The target was a polymerase beta nucleotidyltransferase domain-containing protein from Bacteroidota.

Target sequence: MTKNNFEKEKLIRYWIDRTIENYLRLIRKKYDGIEKAYLFGSYAKGKSNQDSDIDLALIFKDLDDLERFDIQVQLMLMAAQIDSRIEPHPISINDFNSGNPFVAEIQKTGIEIKYG

Starting nanobody (VHH), numbered sequentially along the chain: AVQLQASGGGFVQPGGSLRLSCAASGFTLSSYNAGWFRQAPGKEREFVSAISSTGDFTYYADSVKGRFTISRDNSKNTVYLQMNSLRAEDTATYYCAAEREGILFWTDPSEYDYWGQGTQVTVSS

Folding the sequences together gives this model.
Amino acid sequence: MTKNNFEKEKLIRYWIDRTIENYLRLIRKKYDGIEKAYLFGSYAKGKSNQDSDIDLALIFKDLDDLERFDIQVQLMLMAAQIDSRIEPHPISINDFNSGNPFVAEIQKTGIEIKYG
Amino acid sequence: AVQLQASGGGFVQPGGSLRLSCAASGFTLSSYNAGWFRQAPGKEREFVSAISSTGDFTYYADSVKGRFTISRDNSKNTVYLQMNSLRAEDTATYYCAAEREGILFWTDPSEYDYWGQGTQVTVSS
């Protein structure tokens, strides 16, 4: 990585770090069952631009299939309050542990956001 | 001068408690996330706990979760680590540190700008 690319990537990380923190602060007031969160996609791989989605995997302890659509809608509405580039992905803990290719990619290339 | 001063270490029996303090001078700690790290002889520095600048996010290494509590008092420019149920493996020099990037990388010591000199905690039977 060249010096200019490293400095640009670090500035991009700083910008999205605050955005992600603010979003997590907002959603945890409504949802206390989020066990883990991951940043994945282009921002996690350092291949983002200003138009890239901020892909967040939100691992729920209990995610009922009947509630999934409503939770997805609420998470998107809350993302719009913070930054419309945020793309939340609610995933049940069972699906996250299933080993399917989507969650495997998150585990391989994603950045776990370690928060309490 | 900008300084973090960790204190409160000492000798304690297994199962005992200690409270570490980390006081900042020369800068306002309330704009920073704070972390505690520890290092035993011959080992790499490891993450213990972190607290966000406002105190609303905290995080703990698995080895200390449920036994240690991080807190801050921004009016005193100080961060604390309450250590309960201490074990021999908690023996280390404890360092406090400050950074203002955010929570995405706050378990990584390379992300911290300011470091205290450390305080020794020794747990022996």

None of these binders was made or assayed, and all structures and binding effects are computed predictions.

## Design 1: D56G, G102T and F105I

In the starting nanobody, D56 of CDR2 lay against target R25, formed a salt bridge with it and shared a backbone hydrogen bond with target R28. In CDR3, G102 grazed target D17 and E21, while F105 rested on target R13 and I111. With all three replaced, the modelled interaction became much weaker. No reliable binding geometry emerged, and the loss could not be assigned to any one substitution.

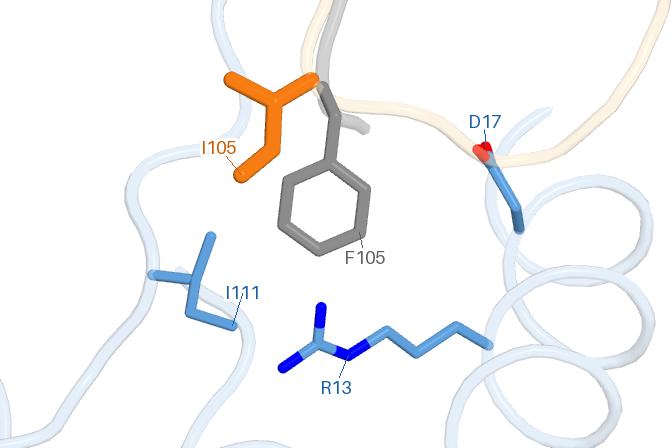
F105I overlaid on the starting pose near target R13, D17 and I111, with the old side chain in gray, the new one in orange and target residues in blue. Throughout, dashed lines are the polar contacts of just the one model drawn; the text follows the consensus of the predictions, so the two can differ.

## Design 2: F105L

Leucine replaced binder F105, the aromatic neighbor of target R13 and I111. This single substitution was predicted to be strongly deleterious, and the nanobody could not be placed with confidence. Because leucine is also nonpolar, hydrophobicity alone appeared insufficient here. Its short, branched side chain may have fitted the surface less well than the ring.

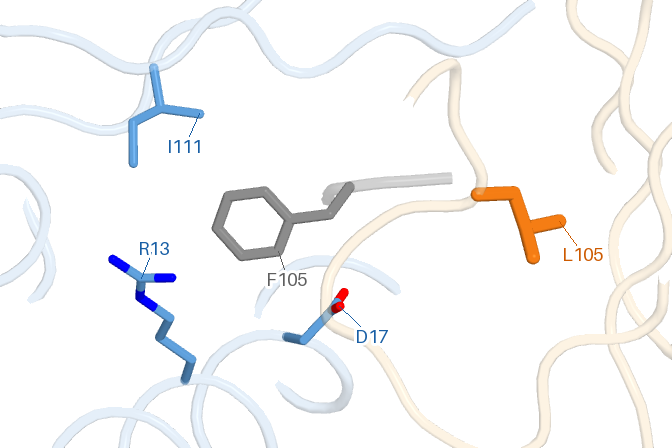
F105L superimposed on the starting pose, with target R13, D17 and I111.

## Design 3: I103G, F105L and S110E

F105L was combined with two other CDR3 substitutions. Binder I103 had contacted target E21, I113 and Y115 and made a backbone hydrogen bond to target D17, whereas S110 had no lasting partner. The variant was far inferior to the starting design by the score, and its placement was uncertain. Glycine would remove nonpolar surface and loosen the loop, but F105L had already produced a large loss by itself.

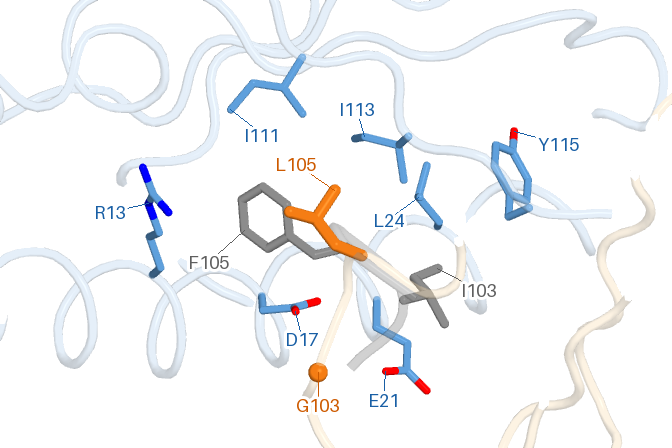
I103G and F105L laid onto the starting pose among target R13, D17, E21, I111, I113 and Y115.

## Design 4: G102A and F105W

Binder G102, at the edge of target D17 and E21, gained a methyl group, and the F105 ring beside target R13 and I111 was enlarged to an indole. The pair was predicted to be very harmful, and no dependable complex was obtained. Either enlargement might have crowded the interface, or the loop might have needed the backbone freedom of glycine.

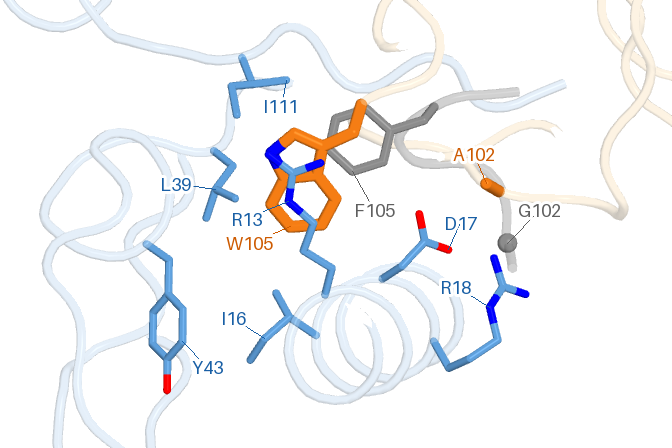
F105W and G102A with target residues including R13, D17, L39 and I111.

## Design 5: F57N and G102K

Binder F57 had spread across target E21, L24, R25, R28 and Y115. It became asparagine, while lysine replaced G102 near target D17 and E21. The modelled interaction weakened sharply, leaving no well-defined binding mode. A small amide probably could not replace the broad aromatic surface, and lysine may have lacked room despite its acidic neighbors. The starting design remained the current lead.

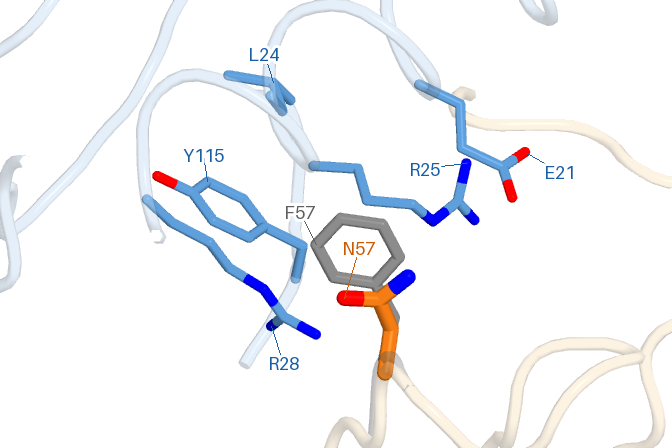
F57N overlaid on the starting pose, with target E21, L24, R25, R28 and Y115.

## Design 6: E101A

Binder E101, which leaned on target Y14, was shortened to alanine. The substitution was predicted to be beneficial, and this design became the current lead. A101 still touched Y14, so the contacts alone did not explain the gain. One possibility was that removing a carboxylate eased the approach of CDR3 to the acidic target residues D17 and E21.

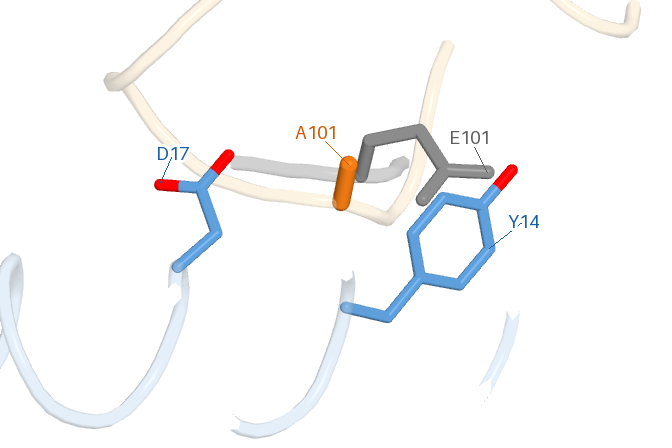
E101A beside target Y14 and D17.

## Design 7: N33P, I103V and E111L

In the current lead, N33 of CDR1 brushed target E21, and E111 formed a salt bridge with target R13. Binder I103 sat against target E21, I113 and Y115, with a backbone hydrogen bond to D17. Substituting all three gave a design far inferior by the score, with no trustworthy placement. Proline could have distorted CDR1, valine offered less reach, and leucine could not pair with arginine, but these effects were not separated.

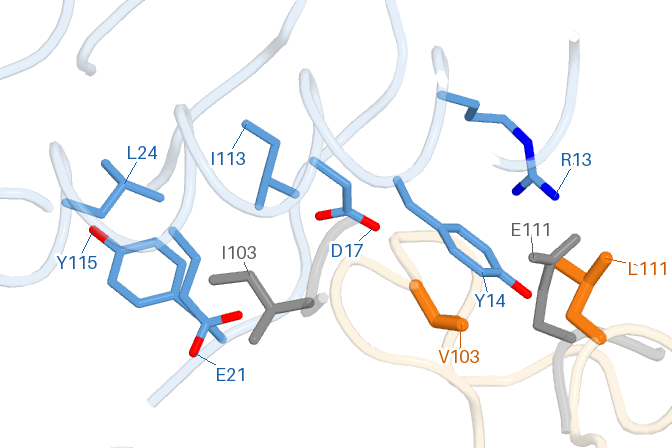
I103V and E111L laid onto the pose of design 6, with target residues including R13, E21, I113 and Y115.

## Design 8: R100L and W106Y

Binder R100 had shared a backbone hydrogen bond with target R18, and W106 had hydrogen-bonded to the backbone of target K114. Leucine and tyrosine at these positions were together predicted to be highly deleterious. The bound arrangement was unresolved. Tyrosine holds its donor group in a different place from tryptophan and may have missed K114, although a cost from R100L could not be excluded.

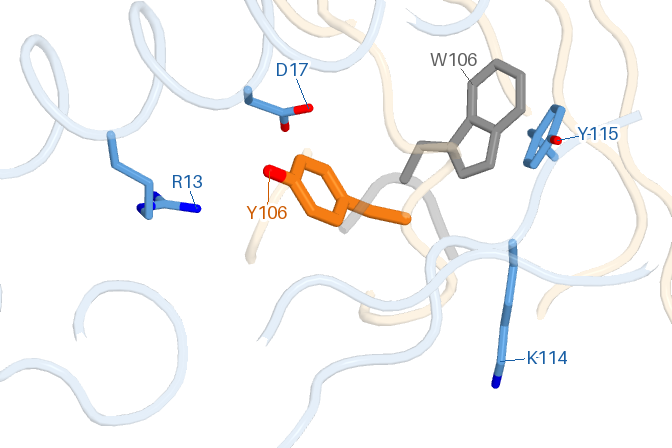
W106Y superimposed on the pose of design 6 near target R13, D17, K114 and Y115.

## Design 9: N33S, R100F and F105M

These substitutions affected binder N33 at the margin of target E21, R100 with its backbone hydrogen bond to target R18, and F105 against target R13 and I111. The modelled interaction grew stronger, and all three were carried forward with E101A in the current lead.

S33 made no persistent contact, F100 settled against target Y14, and M105 retained the contact with target I111. Elsewhere, binder T54 gained a hydrogen bond to target R25, while A101 lost touch with target Y14 and I103 with target Y115. Like charges also drew together, with binder D56 near target E21 and binder E99 near target D17. Flexible, unbranched methionine may have adapted to a surface that leucine fitted poorly, but the benefit could be credited only to the combination.

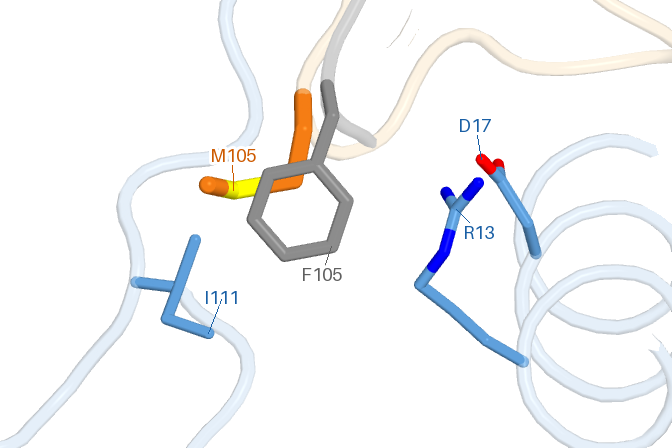
F105M with target R13, D17 and I111.

## Design 10: E99R and F100R

Arginine replaced both binder E99, which lay close to the similarly charged target D17, and F100, which rested on target Y14. The pair was predicted to be helpful and was adopted into the current lead. Both arginines formed salt bridges with D17, and R100 kept the contact with Y14, although binder W106 lost packing against target K114 and Y115. Turning repulsion into attraction at D17 was a plausible explanation, though neither substitution was examined alone.

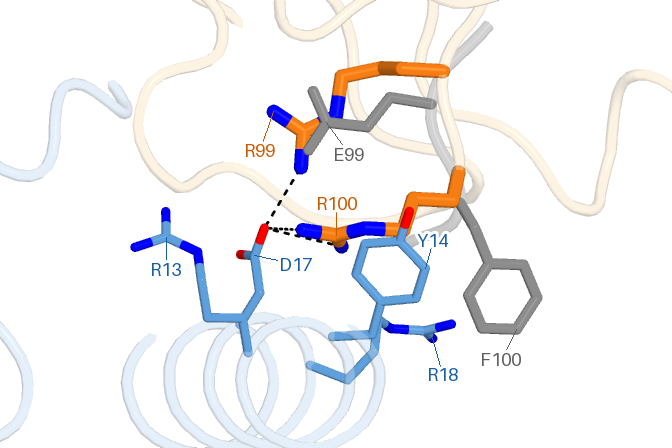
F100R and E99R with target R13, Y14, D17 and R18.

## Design 11: R100I and W106D

Binder R100, now engaged with target Y14 and D17, became isoleucine, and W106, still bonded to the backbone of target K114, became aspartate. A much weaker modelled interaction resulted, without a credible bound structure. Aspartate lacks both the bulk and the hydrogen-bond donor of an indole. As in design 8, loss of W106 was a likely cause, but position 100 had again changed alongside it.

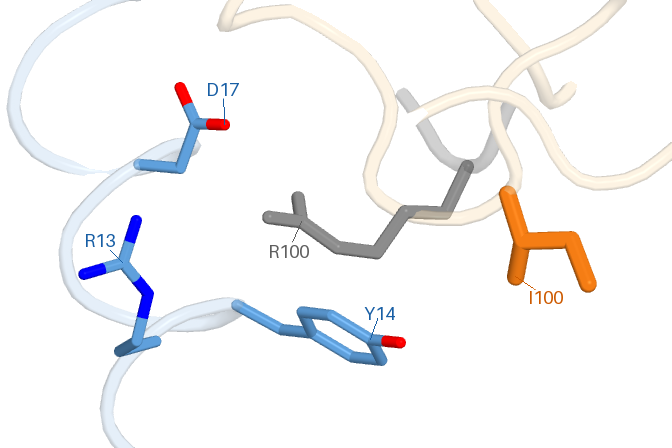
R100I overlaid on the pose of design 10 beside target R13, Y14 and D17.

## Design 12: T54N, R100E and L104R

Binder T54 had hydrogen-bonded to target R25, and R100 had contacted target Y14 and D17. L104 had nestled against target D17 and I113, making a backbone hydrogen bond to the former. By the score, the triple substitution was far inferior to the current lead, and its contacts could not be established. Arginine at 104 may have forced a charge into largely nonpolar surroundings, with an unknown contribution from the other changes.

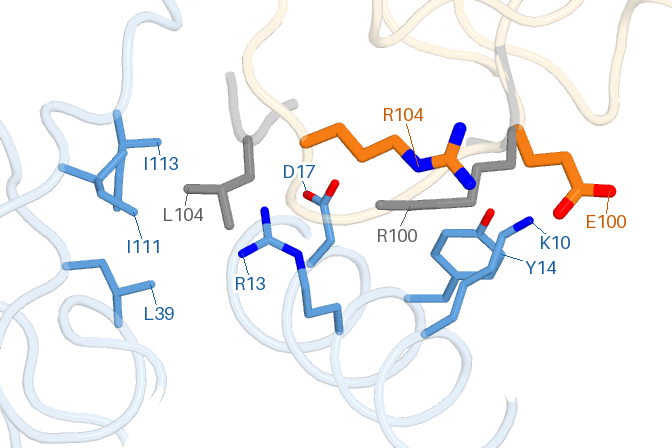
L104R and R100E laid onto the pose of design 10, with target residues including Y14, D17, L39 and I113.

## Design 13: L104A

Binder L104 alone was trimmed to alanine at its site against target D17 and I113. The modelled interaction became weaker, though less drastically than in design 12. A104 preserved both the backbone hydrogen bond and the packing with D17 but no longer reached I113. This suggested that the leucine side chain supplied useful hydrophobic contact beyond what the main chain provided.

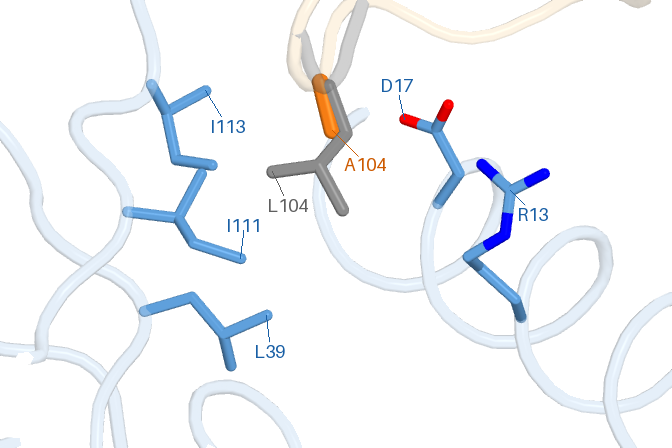
L104A with target R13, D17, L39, I111 and I113.

## Design 14: R100E

The charge of binder R100, which lay on target Y14 and paired with target D17, was reversed in isolation. The substitution was predicted to be approximately neutral, and the current lead was retained. E100 lost the salt bridge but still lay against Y14. That bridge therefore appeared dispensable, perhaps because binder R99 remained available to D17. The result also pointed to T54N, L104R or their combined effect with R100E as the source of the loss in design 12.

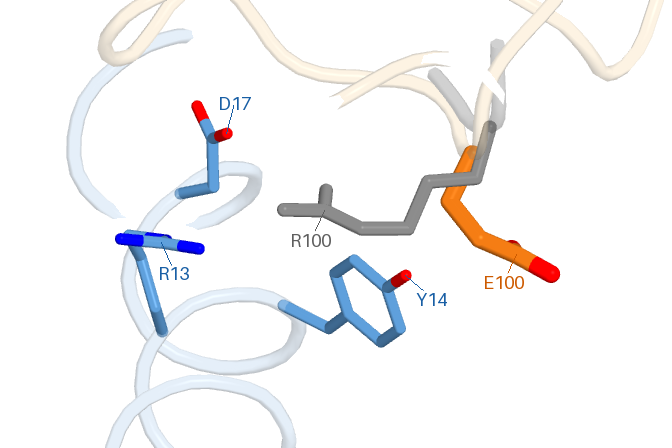
R100E beside target R13, Y14 and D17.

## Design 15: S52L and D56K

Binder S52 had made only glancing contact with target E21. D56 also lay near E21, but it packed and formed a salt bridge with target R25 and had a backbone hydrogen bond to target R28. The two substitutions were predicted to be severely harmful, and no convincing complex formed in the model. Any attraction between lysine and E21 may have been outweighed by repulsion from R25 and R28, or leucine may have been too large for position 52.

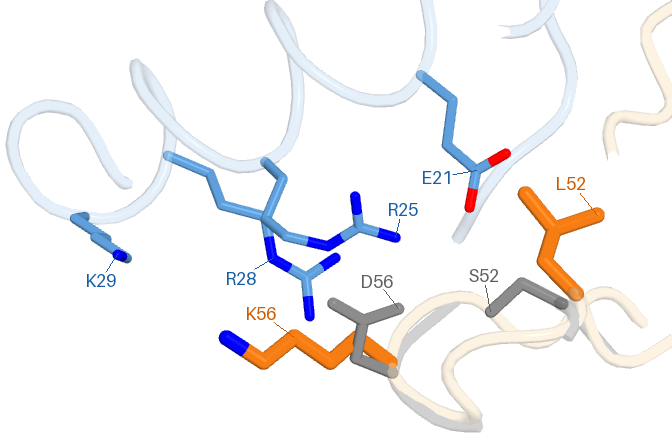
D56K and S52L superimposed on the pose of design 10 near target E21, R25, R28 and K29.

## Design 16: T54S, L104Y and M105L

This design altered binder T54, the hydrogen-bond partner of target R25, together with L104 against target D17 and I113 and M105 against target I111. It was far inferior by the score.

S54 only skimmed R25, and L105 scarcely reached target R13 and I111. Y104 kept the backbone hydrogen bond to D17 and contacted target R13, D17, L39 and I111, but not I113. Binder G102 gained a backbone hydrogen bond to target E21 and I103 regained target Y115, whereas the main-chain bond between binder T58 and target G116 disappeared. The bulky tyrosine may have shifted the nanobody, and leucine at 105 had already been unfavorable in design 2. The new contacts evidently did not compensate.

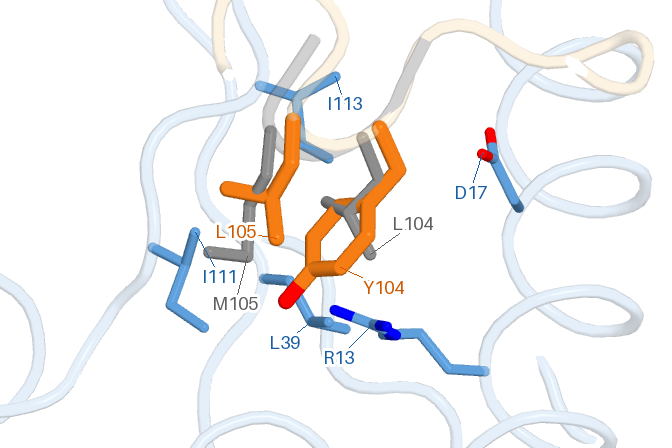
L104Y and M105L with target R13, D17, L39, I111 and I113.

## The final design and the preferences of the target

Design 10 was the best overall, with a modelled interaction far stronger than that of the starting nanobody. It carried N33S, E99R, E101A and F105M, position 100 having returned to arginine.

Final sequence: AVQLQASGGGFVQPGGSLRLSCAASGFTLSSYSAGWFRQAPGKEREFVSAISSTGDFTYYADSVKGRFTISRDNSKNTVYLQMNSLRAEDTATYYCAARRAGILMWTDPSEYDYWGQGTQVTVSS

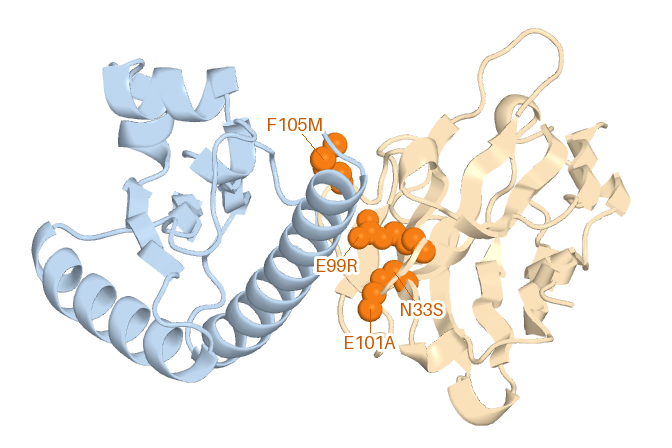
The whole final complex, with the target in pale blue, the binder in pale orange and the side chains that differ from the start as orange spheres.

The confidently modelled final interface was shared between CDR2 and CDR3. In CDR2, the predictions favored keeping an acidic residue at 56 for target R25 and a broad aromatic residue at 57 for the surface around target L24 and Y115, although both were varied only in combinations. Binder T54 added a hydrogen bond to R25, T58 bonded to the backbone of target G116, and Y59 lay against target K114 and Y115.

In CDR3, the predictions favored arginine at 99 opposite target D17 and alanine over glutamate at 101, while position 100 accepted either charge as it rested on target Y14. Aliphatic I103 and L104 covered target I113 and made backbone hydrogen bonds to D17. Methionine or phenylalanine at 105 suited target I111, and tryptophan at 106 supplied a donor for the backbone of target K114.

The clearest choices to avoid were leucine at 105 and alanine at 104, each predicted to be deleterious alone. With less certainty, because other substitutions accompanied them, the predictions also disfavored enlarging G102, shortening I103, placing arginine or tyrosine at 104, replacing F57 or W106, and removing or reversing the charge at 56.